Redesigning an antibody Fv against a bacterial TfoX N-terminal domain-containing protein

The starting design was an antibody Fv, with a heavy chain (HC) and a light chain (LC), modelled against a bacterial TfoX N-terminal domain-containing protein.

Target sequence: MNEFTDYLHEVFELFGPITIRRMFDGYTVYHQGIPVGIVYDETLFLKADAETRKHFESLELPQFTYQKKEKTIGLPYFQAPDFVLEDRHKAALWMRRAYEAGLRSKPKNKR

Starting design: VH: EVQLVQSGAEVKKPGESLKISCRGSGYDVALVVTGWVRQMPGKGLEWMGIILLSSSDTRYSPSFQGQVTISADKSINTAYLQWSSLKASDTAMYYCARFPLFPLTSDDYEYYWGQGTLVTVSS VL: DIQMTQSPSSLSASVGDRVTITCRASQSVSTFLNWYQQKPGKTPKLLIYAASILQSGVPSRFSGSGSGTDFTLTISSLQPEDFATYYCQQDSQDNYYSFGQGTKVEIK

All structures and effects on binding were computed, not measured. Residues are numbered sequentially along each chain, not by an antibody scheme.

At the start, HC Phe102, in the third heavy-chain loop, lay against target Gly26, Ile38, Phe64 and Leu75. HC Val33, Ile50, Leu52, Asp57 and Arg59 gathered around target Phe24, while HC Phe99 and Leu101 met target Met23. LC Asp91 formed a salt bridge with target Arg21. Each design was built on the incumbent, the best design so far.

1. Valine in place of HC Ile50, serine in place of HC Phe102 and glutamate in place of LC Asp91 gave a far poorer predicted binder than the start. The Fv could not be placed reliably, so its new contacts were unknown. Three separate contact points had changed together, and none could be blamed alone.

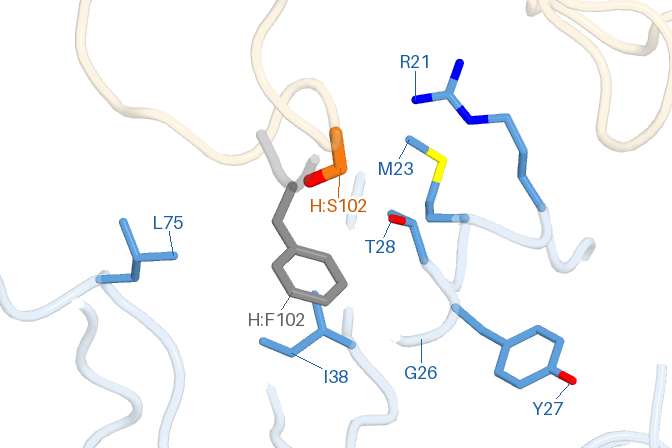
Serine (orange) in place of HC Phe102 (gray), with target residues in blue, including Gly26, Ile38 and Leu75. Each close-up shows one of several predicted models, with close polar atoms joined by dashes; some don't hold up in repeat predictions, and the text doesn't count them.

2. With aspartate in place of HC Val33, the design was a poorer predicted binder. Aspartate still touched target Phe24, but HC Phe102 lost contact with target Gly26. A charged group probably paid for shedding water beside an aromatic ring that offered no compensating charge.

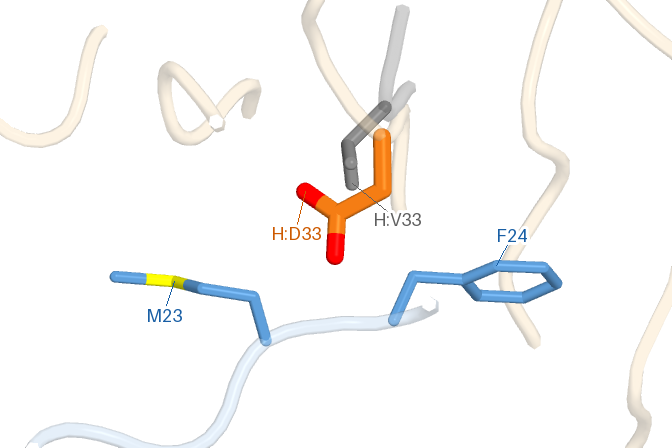
Aspartate in place of HC Val33, with target Met23 and Phe24.

3. Serine in place of HC Asp28, tyrosine in place of HC Leu101 and leucine in place of HC Phe102 made a poorer predicted binder. Serine let go of target Lys68, and leucine kept only target Ile38 among the phenylalanine's partners. Tyrosine reached target Phe24 as well as Met23, and the loop gained contacts elsewhere, although HC Phe99 left target Met23. The losses apparently outweighed the gains.

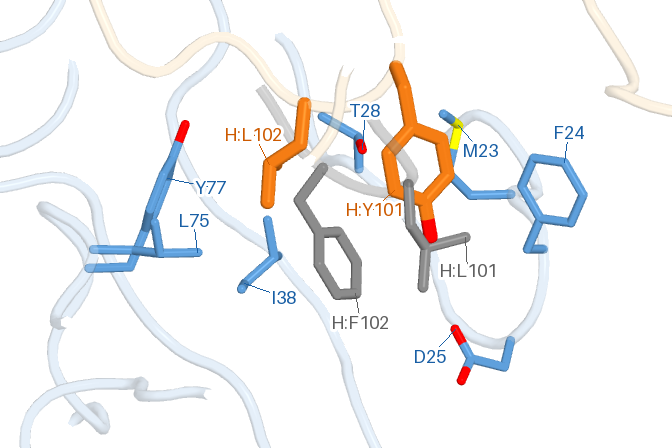
Leucine in place of HC Phe102 and tyrosine in place of HC Leu101, with target Met23, Phe24, Ile38 and Leu75.

4. Leucine in place of HC Asp107 left predicted binding about the same, and the start remained the incumbent. Aspartate had only grazed target Ser105 and Pro107, whereas leucine rested against target Ile34, Lys106 and Pro107. Extra packing here brought no evident benefit.

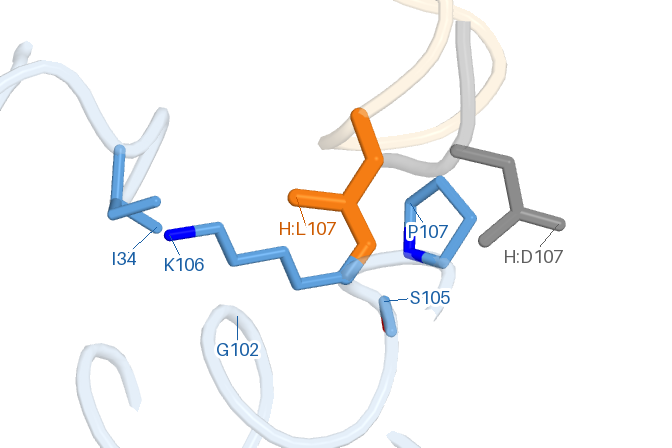
Leucine in place of HC Asp107, with target Ile34, Lys106 and Pro107.

5. Threonine in place of HC Leu104 produced a better predicted binder, which became the incumbent. Leucine had brushed target Leu75 and Pro76, and threonine brushed only Leu75. The contacts did not explain the gain, though a smaller, more polar side chain may have suited such a lightly engaged position.

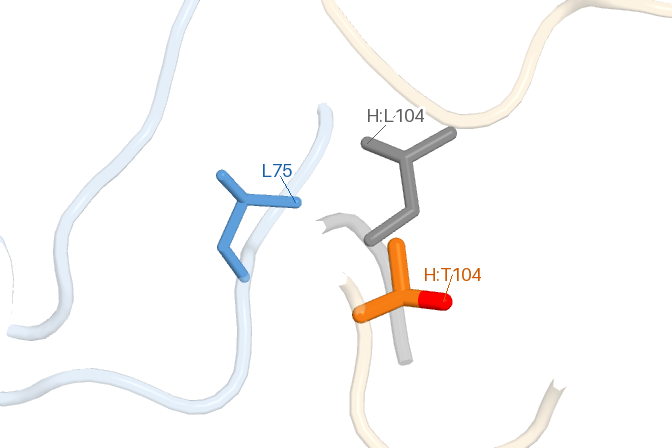
Threonine in place of HC Leu104, with target Leu75.

6. Asparagine in place of LC Gln93 yielded a poorer predicted binder than the new incumbent. Neither residue, in the third light-chain loop, touched the target consistently. HC Leu31 lost its contact with target Tyr66, but nothing local accounted for the decline.

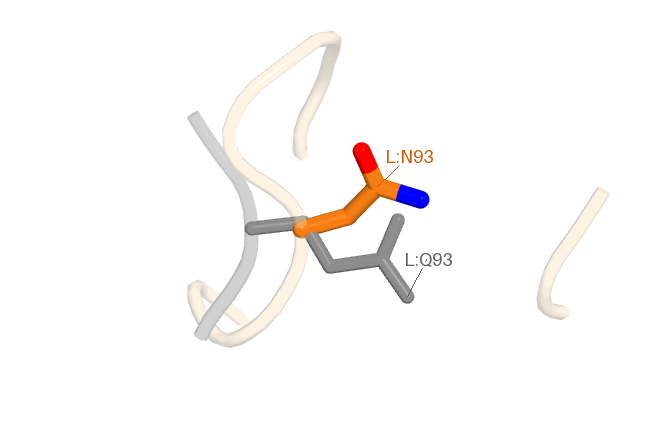
Asparagine in place of LC Gln93, with no target residue near enough to draw.

7. Leucine in place of HC Tyr111, proline in place of LC Ser92 and aspartate in place of LC Asn95 gave a better predicted binder, and all three were carried forward. Where serine had skimmed target Arg21, proline hydrogen-bonded to it through the backbone and leaned on target Met23. Unlike the unengaged asparagine, aspartate formed a salt bridge with target Arg22 and a hydrogen bond to the backbone of target Phe24. HC position 111 had no stable contact either way. A stiffer loop and complementary charge plausibly helped, but no replacement was tested alone.

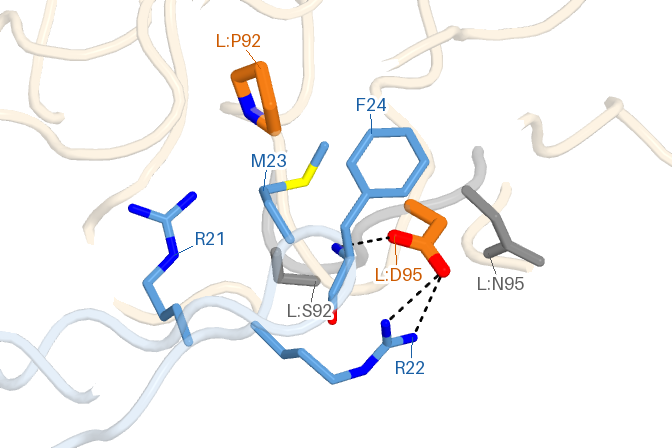
Aspartate in place of LC Asn95 and proline in place of LC Ser92, with target Arg21, Arg22, Met23 and Phe24.

8. The design with arginine in place of HC Tyr27 and tyrosine in place of both HC Asp28 and HC Phe102 was a poorer predicted binder. HC position 27 only grazed target Lys68, before and after. HC Asp28 had rested against target Tyr66 and Lys68, but its successor scarcely reached the lysine, and HC Tyr102 lost the contact that phenylalanine by then made with target Tyr40. Lost packing or a more positive loop beside the lysine could have been responsible.

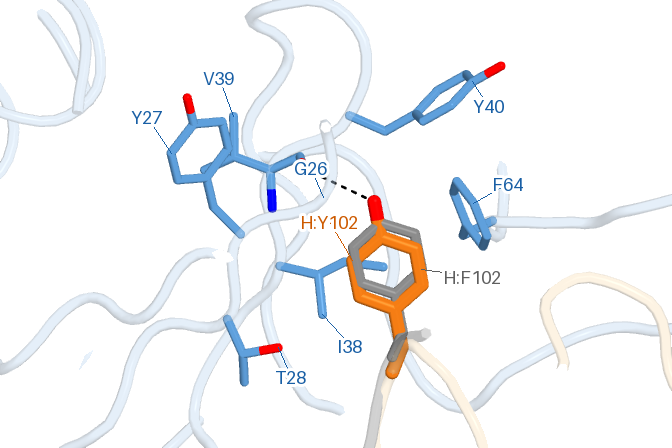
Tyrosine in place of HC Phe102, with target Gly26, Ile38, Tyr40 and Phe64.

9. Aspartate in place of HC Ala30, isoleucine in place of HC Thr105 and phenylalanine in place of HC Tyr112 resulted in a poorer predicted binder. The alanine and threonine had made only glancing contacts, whereas aspartate settled against target Gln67 and isoleucine against target Pro76. HC position 112 remained unengaged. These added contacts left the decline unexplained.

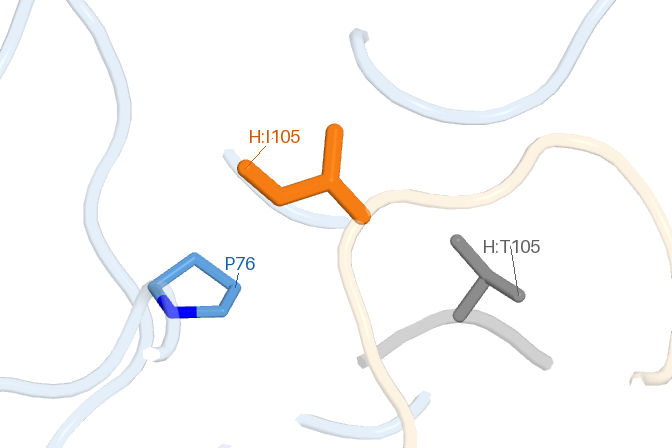
Isoleucine in place of HC Thr105, with target Pro76 and the old binder overlaid on the new pose.

10. With lysine in place of LC Tyr96, the design was a better predicted binder and took over as incumbent. Neither residue held a contact with the target. However, HC Arg59 no longer sat close to target Arg22, so the benefit may have come indirectly, from less repulsion between positive charges.

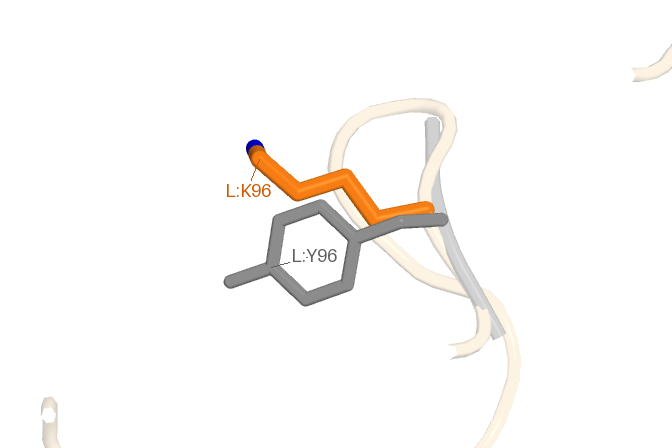
Lysine in place of LC Tyr96, with no target residue near enough to draw.

11. Tyrosine in place of LC Ser30 made neither a better nor a poorer predicted binder and was not kept. From the first light-chain loop, the ring reached target Thr19, which serine had not engaged. That contact seemed to be worth little.

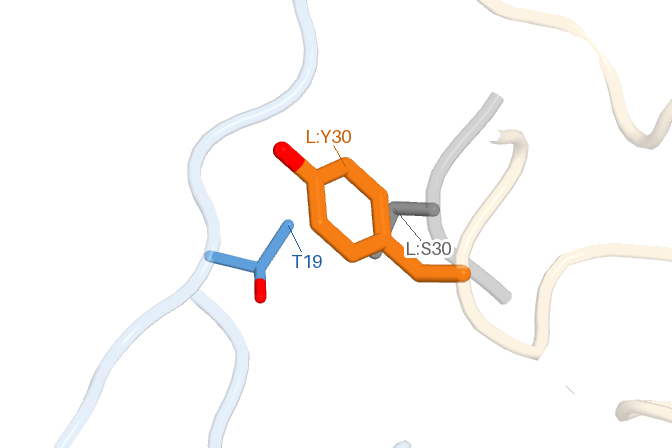
Tyrosine in place of LC Ser30, with target Thr19.

12. Isoleucine in place of HC Glu110, tyrosine in place of LC Ser30 and asparagine in place of LC Gln93 produced a far poorer predicted binder. Tyrosine again met target Thr19, both residues at LC position 93 touched target Arg21, and HC position 110 stayed unengaged. Elsewhere, HC Thr104 and Thr105 lost their hold on target Lys47, Pro76 and Pro107. Since the tyrosine alone had been neutral, suspicion fell on the asparagine, unfavorable in design 6, and on the isoleucine, which may have disturbed its loop.

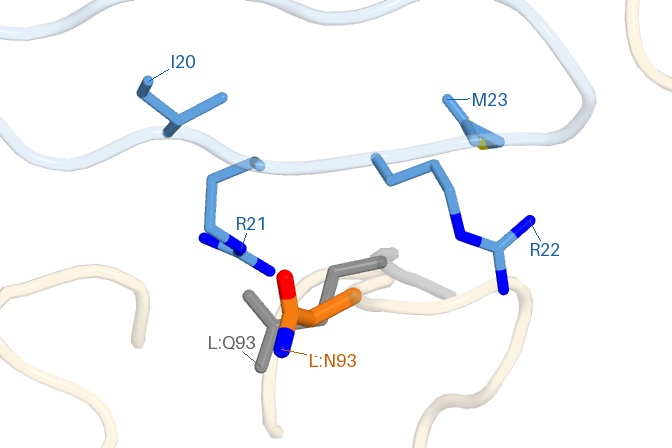
Asparagine in place of LC Gln93, with target Ile20, Arg21, Arg22 and Met23.

13. Serine in place of HC Phe102, this time alone, gave a far poorer predicted binder. The ring had contacted target Gly26, Ile38, Tyr40, Phe64 and Leu75, whereas serine hardly reached target Thr28 and Ile38. The pose shifted, and neighboring loop contacts were lost. This pointed to the phenylalanine as an anchor, covering a hydrophobic patch that a small polar residue could not.

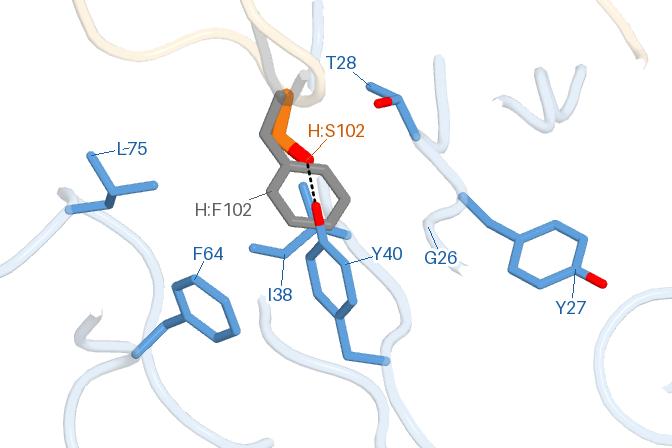
Serine in place of HC Phe102, with target Gly26, Ile38, Tyr40, Phe64 and Leu75.

14. Phenylalanine in place of HC Asp107 made a comparable predicted binder, so the incumbent stood. Aspartate had touched target Pro107, and the ring added target Ile34, Leu103, Ser105 and Lys106. HC Ser106 gained a hydrogen bond to target Lys47, while HC Thr104 and Thr105 lost their contacts. As with leucine, more hydrophobic contact here brought no net gain.

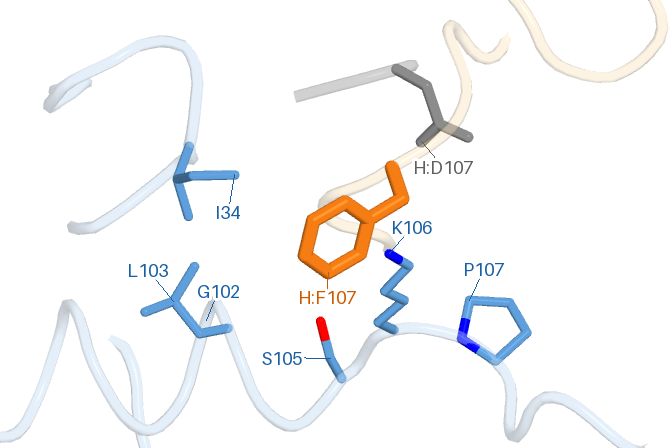
Phenylalanine in place of HC Asp107, with target Ile34, Leu103, Lys106 and Pro107 and the old binder overlaid on the new pose.

15. With tyrosine in place of LC Asp94, the design was a far poorer predicted binder. The backbone hydrogen bond with target Arg22 survived, but the salt bridge to it gave way to simple packing. HC Thr104 and Thr105 also slipped off target Pro76 and Pro107. An aromatic ring apparently could not substitute for the negative charge.

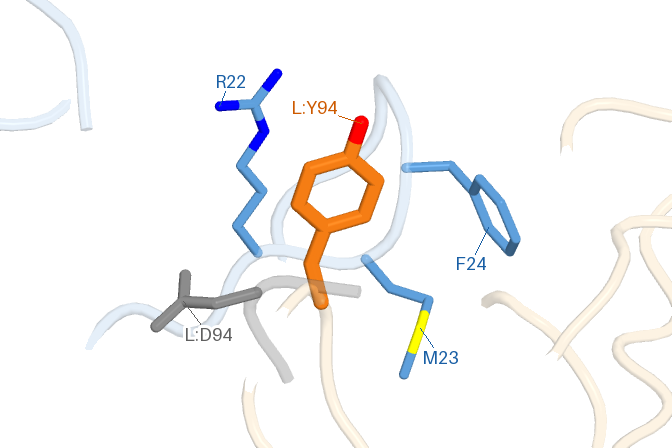
Tyrosine in place of LC Asp94, with target Arg22, Met23 and Phe24.

The best overall was design 10, a far better predicted binder than the start, with a confidently modelled interface. Its replacements were HC Thr104 and Leu111 and LC Pro92, Asp95 and Lys96.

Final design: VH: EVQLVQSGAEVKKPGESLKISCRGSGYDVALVVTGWVRQMPGKGLEWMGIILLSSSDTRYSPSFQGQVTISADKSINTAYLQWSSLKASDTAMYYCARFPLFPTTSDDYELYWGQGTLVTVSS VL: DIQMTQSPSSLSASVGDRVTITCRASQSVSTFLNWYQQKPGKTPKLLIYAASILQSGVPSRFSGSGSGTDFTLTISSLQPEDFATYYCQQDPQDDKYSFGQGTKVEIK

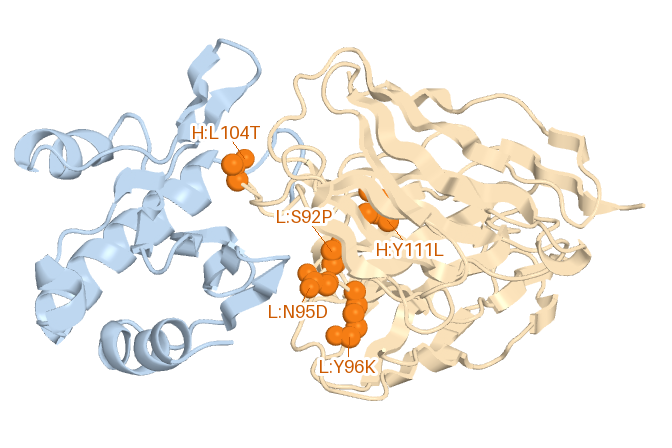
The final complex, with the target in pale blue, the binder in pale orange and side chains that differ from the start as orange spheres.

The predictions favored phenylalanine at HC position 102, against the hydrophobic patch around target Ile38, Phe64 and Leu75. They also favored a largely nonpolar surround for target Met23 and Phe24, including HC Val33. Target Arg21 and Arg22 were matched by aspartates at LC positions 91, 94 and 95, alongside LC Pro92, with the clearest evidence for LC Asp94. Threonine at HC position 104 and lysine at LC position 96 each helped with little direct contact when introduced. The predictions argued against serine at HC position 102, aspartate at HC position 33, asparagine at LC position 93 and trading the charge of LC Asp94 for a ring. Extra bulk at HC position 107 or LC position 30 added contacts without improving predicted binding.